User: The target is an FCP1 homology domain-containing protein from Pseudomonadota.

Target sequence: MIIFLDFDGVLHPSTVYLRGGKPILDGDGELFMWAPLLINALSEFSACKIVLSTNWVRRLGFESTCDLLPVGLRERVIGSTWHSVMETPRYNDGLTLSYWNDATRFQQIKHWAQFNKLHLNEWIAVDDDASGWPDSDSDNLVLLNGRAGLSDATKLGMLKSKLSSYQVSSVDFLS

Starting minibinder: MDYTYAEQFESRARILDAVAKELGLTNGRLRKAILQEVWFGGPDLSDEEAEAFIRERVKEALAQ

Predicted structure:
Amino acid sequence: MIIFLDFDGVLHPSTVYLRGGKPILDGDGELFMWAPLLINALSEFSACKIVLSTNWVRRLGFESTCDLLPVGLRERVIGSTWHSVMETPRYNDGLTLSYWNDATRFQQIKHWAQFNKLHLNEWIAVDDDASGWPDSDSDNLVLLNGRAGLSDATKLGMLKSKLSSYQVSSVDFLS
Amino acid sequence: MDYTYAEQFESRARILDAVAKELGLTNGRLRKAILQEVWFGGPDLSDEEAEAFIRERVKEALAQ
Repeated sequence: MIIFLDFDGVLHPSTVYLRGGKPILDGDGELFMWAPLLINALSEFSACKIVLSTNWVRRLGFESTCDLLPVGLRERVIGSTWHSVMETPRYNDGLTLSYWNDATRFQQIKHWAQFNKLHLNEWIAVDDDASGWPDSDSDNLVLLNGRAGLSDATKLGMLKSKLSSYQVSSVDFLS
Repeated sequence: MDYTYAEQFESRARILDAVAKELGLTNGRLRKAILQEVWFGGPDLSDEEAEAFIRERVKEALAQ
């Protein structure tokens, strides 16, 4: 089971900016204030892994982003939808274009899932941004309010229910 | 071939570079746009399928 995990609007309120290379929450609360809720929810799902679907990986790099994530989540991380090779200049024209930012969050997640041959019952996205999500994949998104994130008990309950339902991988999507 | 996520990106980038050199596409923005298109448009494409897609798109770019 894979969780595609966003940070902003999920683990803390949605507005975060960088100051001197450090993430700063704009407003009340603290970074990762809702991470303990997710850690506790995942405690009965020991095989669940995390793929980072946050713009923090582009801004800070993968290792630095993982280092900031609380250990109870960090230890589950196996990758991200972003990789530094996607930002390497390839032609001596001086252009550094963000390949990753030109795609919607859904495109980034779906591409990673398809590359790794994940069936629909093998992944869930947790995000406060529904941009680009088609109706056909909407059951794979736990869509949060970016001001409440995982502190919304109904949404956290939906996540746990999906994890329990998806834990059985005997679905005939395999040909 | 079993690629990592990063290795598949690099393989498609190398294919684009080779095709663009062969056919004479030198515009860096057009080359990057084609790479983005084959990457997001075809996560399941083999190297042969990706090359065919890239070749068609490079020819179209040169015809403009």

Advisor: All structures and outcomes here come from computation, with none measured by experiment.

User: The first design makes K32->A and F40->I in the binder's second helix. What do the old residues touch, and how does it fare?

Advisor: The starting binder has no reliable placement on the target, so their contacts are unknown. The pair is predicted to be harmful. The variant cannot be placed either, leaving the cause open, and the start remains the reference.

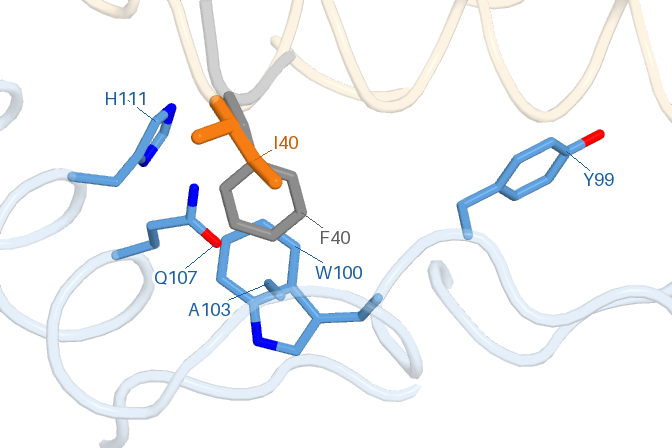
F40->I near target Y99, A103, Q107 and H111, with the old side chain gray, the new one orange and target residues blue. The close-ups each come from a single predicted structure, whose polar contacts are dashed; the discussion ignores those that don't recur across predictions.

User: What about R31->S and Q36->N in that helix, with D44->G in the following loop?

Advisor: These positions have no known partners, and shortening all three is expected to reduce affinity. The binder's placement stays uncertain, so no single change can be blamed.

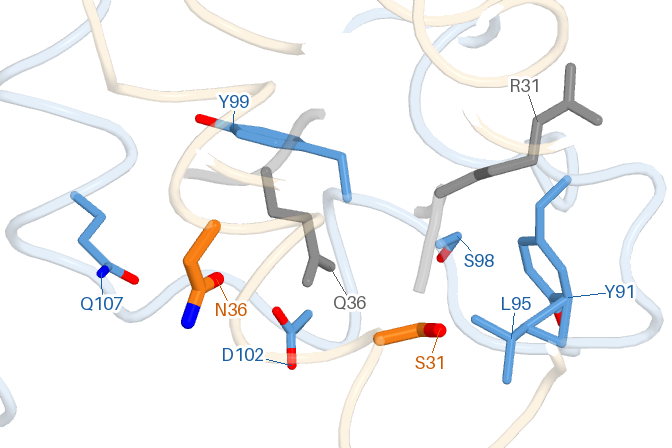
Q36->N and R31->S with target Y91, L95, Y99 and D102.

User: And Y5->L alone, in the first helix?

Advisor: What Y5 touches is unresolved in the reference. Leucine is predicted to be harmful. The aromatic ring or its hydroxyl may matter, though there is no dependable structure to show how.

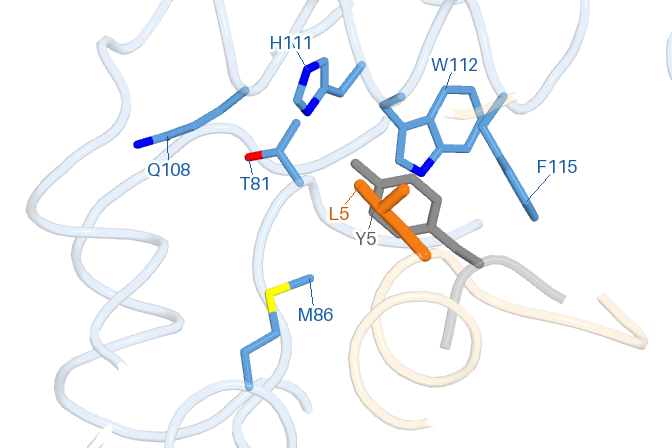
Y5->L with target M86, H111, W112 and F115.

User: Next come Q8->I and A13->D in the first helix and R29->V in the second, again without established contacts.

Advisor: Together they are expected to reduce affinity. No trustworthy interface emerges to explain why.

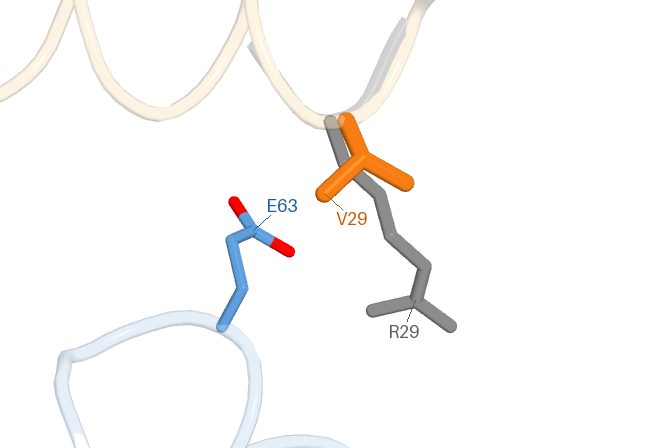
R29->V near target E63, with the old binder laid onto the new pose.

User: How does D17->G do, at another first-helix position with unknown partners?

Advisor: It is predicted to be harmful, and the binder still has no settled position. Glycine may loosen the helix, but that is an inference from general chemistry.

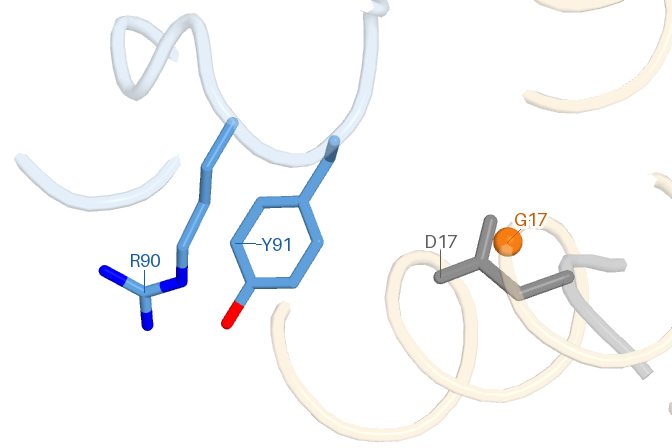
D17->G with target R90 and Y91.

User: Suppose Q36->A is paired with D44->N, neither old residue having a known contact.

Advisor: This design is expected to enhance affinity greatly and becomes the reference. The binder now takes a defined position, with A36 against target Y99 and N44 grazing target Q114. A nonpolar side chain may suit the tyrosine ring, and removing the charge at 44 may also help, but the effects cannot be separated.

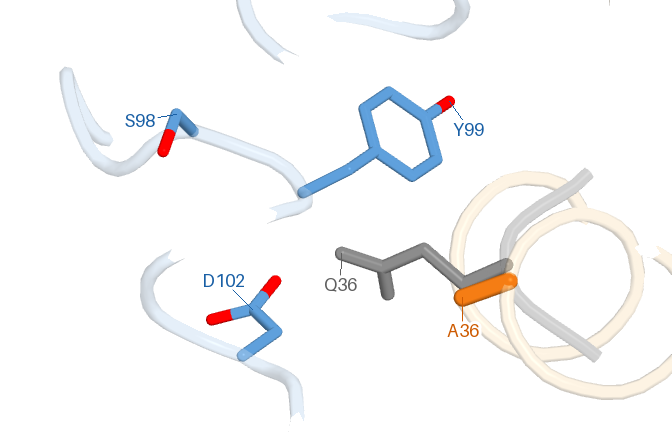
Q36->A with target S98, Y99 and D102.

User: Now take A6->L, D17->F and P43->Q. A6 rests on target V85, D17 forms a salt bridge with target R90 and hydrogen-bonds to target Y91, and P43 lies against target H111, Q114 and F115.

Advisor: The combination is predicted to be very harmful, and the defined placement disappears. Phenylalanine cannot make aspartate's polar bonds, glutamine lacks proline's rigidity, and leucine may crowd its site. Any of these could contribute.

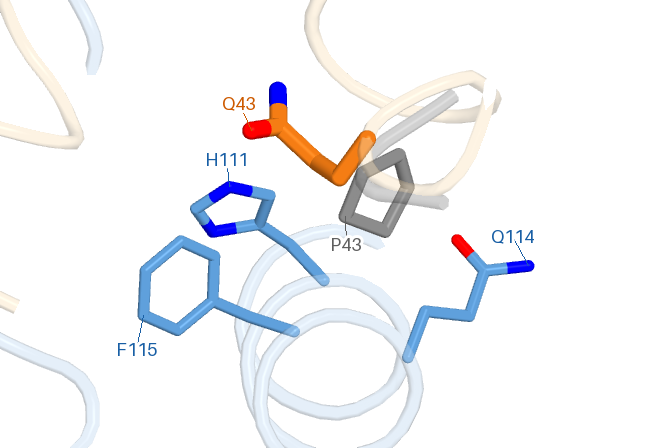
P43->Q with target H111, Q114 and F115.

User: What happens with L16->Y, R31->G and A36->N? L16 and R31 both lean on target Y91, and A36 on target Y99.

Advisor: A large reduction in affinity is expected, with no credible arrangement of the complex. Glycine removes the side chain at 31 and asparagine makes 36 polar, which may weaken the hold on both tyrosines. L16->Y could also be responsible.

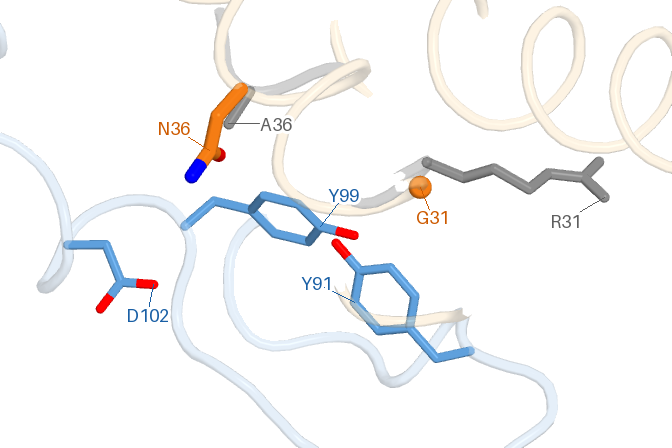
A36->N and R31->G with target Y91, Y99 and D102.

User: Consider Y3->R, G28->L and A36->M. Y3 only brushes target F115, G28 only brushes target Y91, and A36 meets target Y99.

Advisor: These changes are predicted to be helpful, and all three carry into the new reference. R3 stays marginal, but L28 reaches target Y91, D93 and L95, while M36 covers target Y99, D102 and A103. The longer nonpolar side chains plausibly fill unused space, though neither is tested alone. Binder E10 meanwhile loses its salt bridge to target R90.

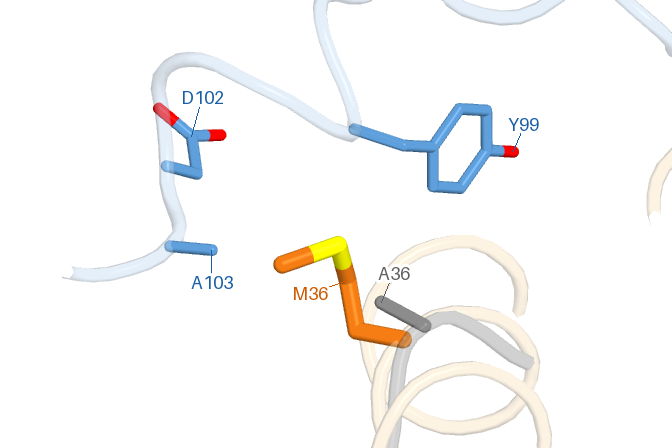
A36->M with target Y99, D102 and A103.

User: Then L28->G, L30->D and K32->V? L28 has the contacts just described, and L30 has no consistent partner. K32 runs along target L97 and Y99 and forms a salt bridge with target D102.

Advisor: Affinity is expected to fall, so the reference stands. G28 offers only a backbone hydrogen bond to target D93, D30 makes no lasting contact, and V32 meets target Y91 instead. Binder F9 and L35 also leave target Y99. Losing leucine's bulk and lysine's reach and charge may account for it.

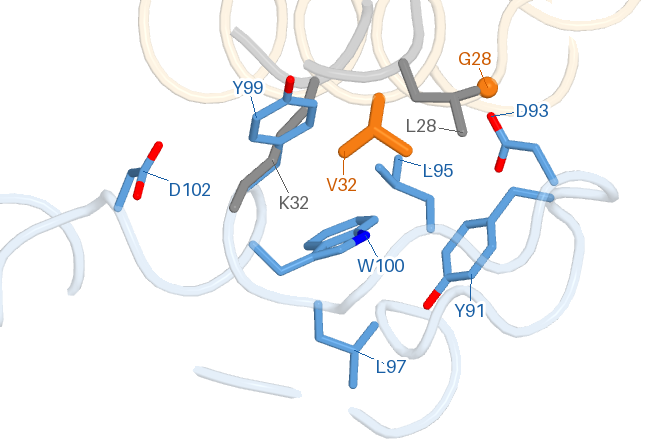
K32->V and L28->G with target Y91, D93, L95, L97 and D102.

User: How about F9->Y with D17->E? F9 sits against target V85, M86 and Y99, while D17 now just skims target R90 and Y91.

Advisor: The prediction is that this is harmful. Y9 keeps target V85 and M86 but loses Y99, and E17 remains peripheral. Binder E10 regains its salt bridge, but binder R14 comes close to the similarly charged target R90. That repulsion, or a hydroxyl in a largely nonpolar site, may be the cost.

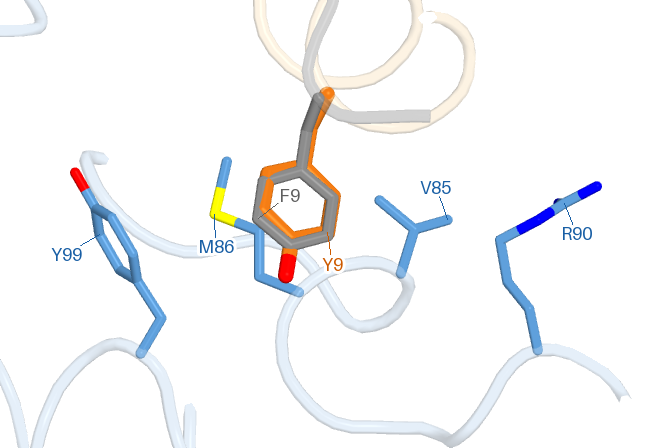
F9->Y with target V85, M86, R90 and Y99.

User: F40 lies across target A103, Q107 and H111. What does F40->M do?

Advisor: It is expected to reduce affinity. M40 retains target Q107 and H111 and exchanges A103 for Y99, while binder W39 shifts from target M86 to Y99. A flexible chain probably fills this site less well than a flat ring.

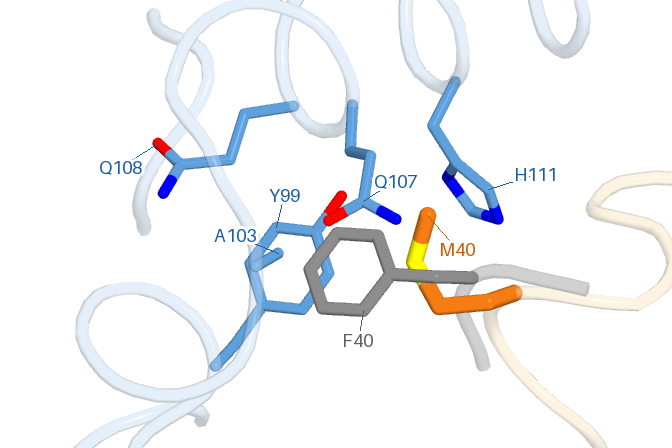
F40->M with target Y99, A103, Q107 and H111.

User: And A13->G with L16->I? A13 presses against target R90, and L16 makes light contact with target Y91.

Advisor: This pair is predicted to be harmful. G13 hardly reaches target R90, I16 stays at the fringe, and binder M36 loses target A103. Both new residues favor helices less than the old ones, which may add to the loss of alanine's methyl group.

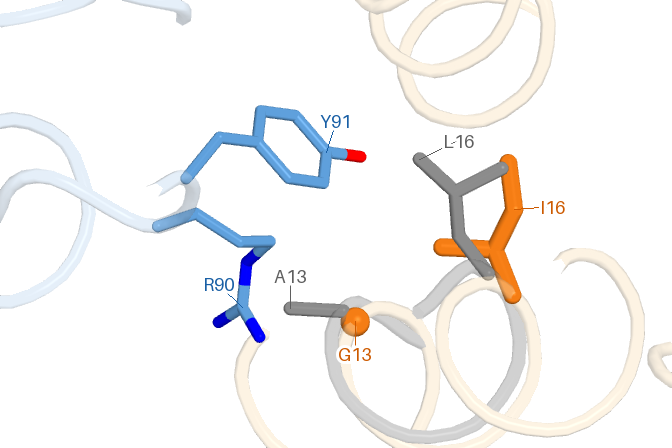
A13->G and L16->I with target R90 and Y91.

User: The next design has E10->P and R31->K. E10 contacts target V85, and R31 contacts target Y91.

Advisor: Affinity is expected to drop sharply, and the binder can no longer be located reliably. Proline well inside a helix breaks backbone hydrogen bonding, making it the likelier cause, though lysine's share is unknown.

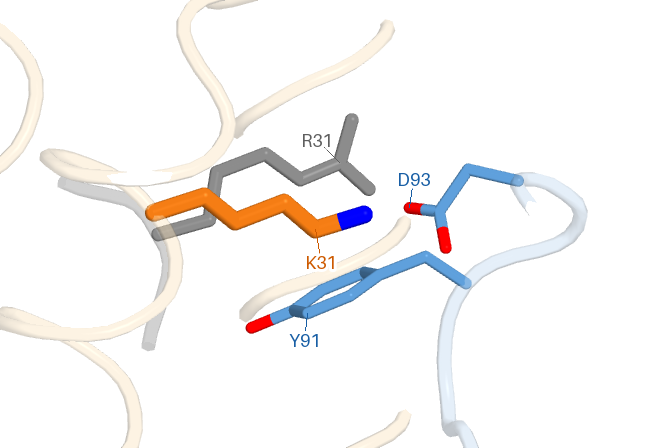
R31->K with target Y91 and D93, the variant laid onto the earlier design's pose.

User: What of R31->I, L35->Y and W39->H? R31 meets target Y91, and L35 meets target Y99. W39 lies against target M86 and H111, with a backbone hydrogen bond to the latter.

Advisor: They are predicted to be strongly harmful. I31 only grazes target L95, and Y35 contacts target L97. H39 keeps the bond to target H111 and gains Y99, but loses M86. The smaller, more polar ring may cover this patch poorly, although all three changes rearrange contacts.

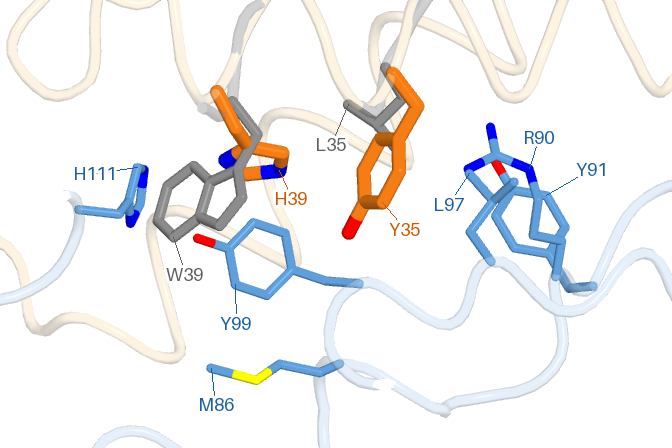
W39->H and L35->Y with target M86, Y91, L97, Y99 and H111.

User: What if F9, against target V85, M86 and Y99, changes alone, as F9->V?

Advisor: That is expected to reduce affinity severely, leaving no convincing placement. Valine is probably too short to span those residues and is less suited to a helix. Together with the F9->Y design, this suggests a need for a large, wholly nonpolar side chain.

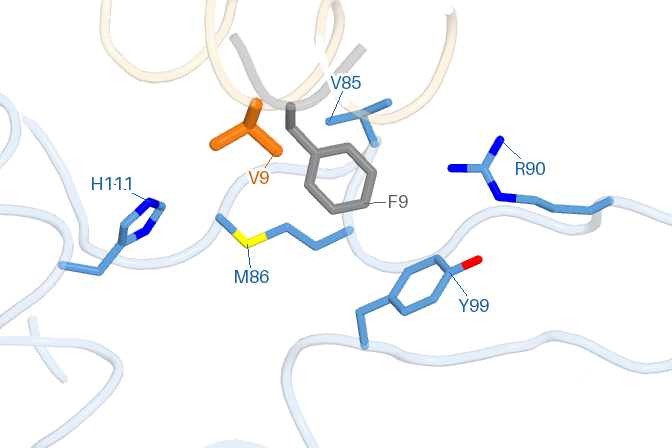
F9->V with target V85, M86 and Y99.

User: Y5 nestles among target M86, H111, W112 and F115 and hydrogen-bonds to H111. How does Y5->F compare?

Advisor: It is predicted to be very harmful. F5 keeps all those neighbors and adds target T81, but the hydrogen bond is gone, and binder L35 and M36 lose contacts too. The hydroxyl likely helps fix the binder's orientation. Leucine, tried earlier at this position, lacks it as well.

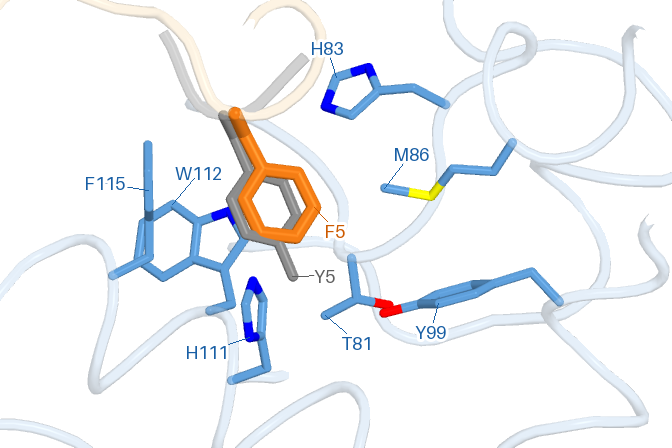
Y5->F with target T81, M86, H111, W112 and F115.

User: A6, early in the first helix, now rests on target H83. What is the outcome of A6->P?

Advisor: This change is expected to enhance affinity and joins the reference. P6 still contacts target H83. Binder F9 gains target L97 and binder E10 restores its salt bridge to target R90, although binder L28 and R31 leave target Y91 and L35 leaves target Y99. Proline is often comfortable in a helix's first turn and may stiffen it. The salt bridge alone seems insufficient, since it also appears with Y5->F.

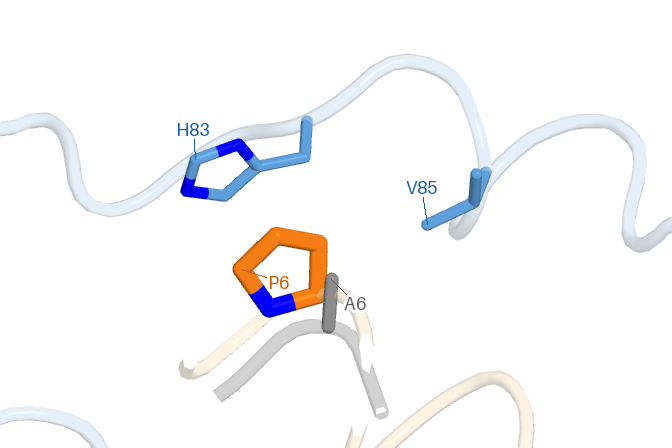
A6->P with target H83 and V85.

User: What about D17->V and F40->Y? D17 touches target Y91, and F40 now spans target Y99, A103, Q107 and H111.

Advisor: The pair is predicted to be harmful, so neither change is kept. V17 still meets target Y91, but Y40 loses target Y99, and binder W39 loses both its contact and its hydrogen bond with that tyrosine. The added hydroxyl may disturb this aromatic cluster, though valine could also weaken the first helix.

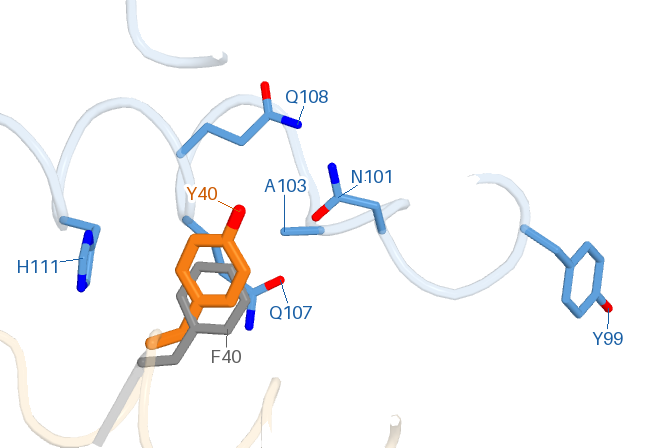
F40->Y with target Y99, A103, Q107 and H111.

User: Which design is best overall, and what does this target want from a binder?

Advisor: The best carries Y3->R, A6->P, G28->L, Q36->M and D44->N. It has a confidently modelled interface and is expected to enhance affinity greatly over the start.

Final sequence: MDRTYPEQFESRARILDAVAKELGLTNLRLRKAILMEVWFGGPNLSDEEAEAFIRERVKEALAQ

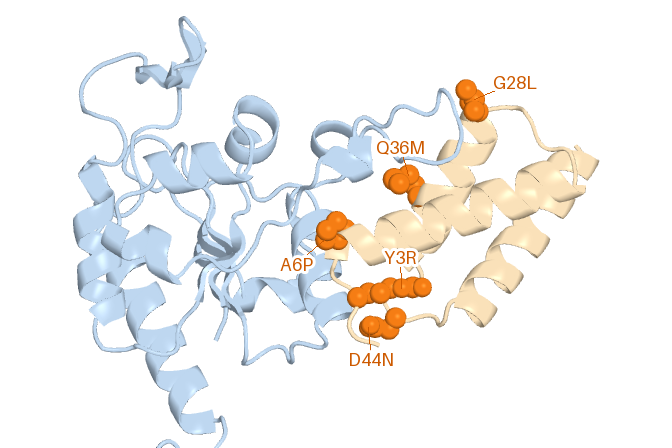
The whole final complex, with the target pale blue, the binder pale orange and side chains that differ from the start as orange spheres.

The predictions favor an aromatic center. Single changes support tyrosine at binder position 5, hydrogen-bonded to target H111, and phenylalanine at 9 and 40, over target V85 and M86 and target A103 and Q107 respectively. They also support proline at 6, beside target H83.

With less certainty, because these positions change only in groups, the predictions favor W39 against target M86, Y99 and H111, nonpolar M36 on target Y99, and L28 by the target loop at G94. Around this center, binder K32 and E10 supply charges opposite to target D102 and R90, R31 hydrogen-bonds to target N92, P43 lies against target H111, and neutral N44 hydrogen-bonds to target Q114 and K117.

The predictions argue against shrinking the aromatic residues or removing the hydroxyl at 5. More tentatively, they disfavor adding a hydroxyl at 9 or 40, a polar residue at 36, and glycine or proline in the middle of a helix.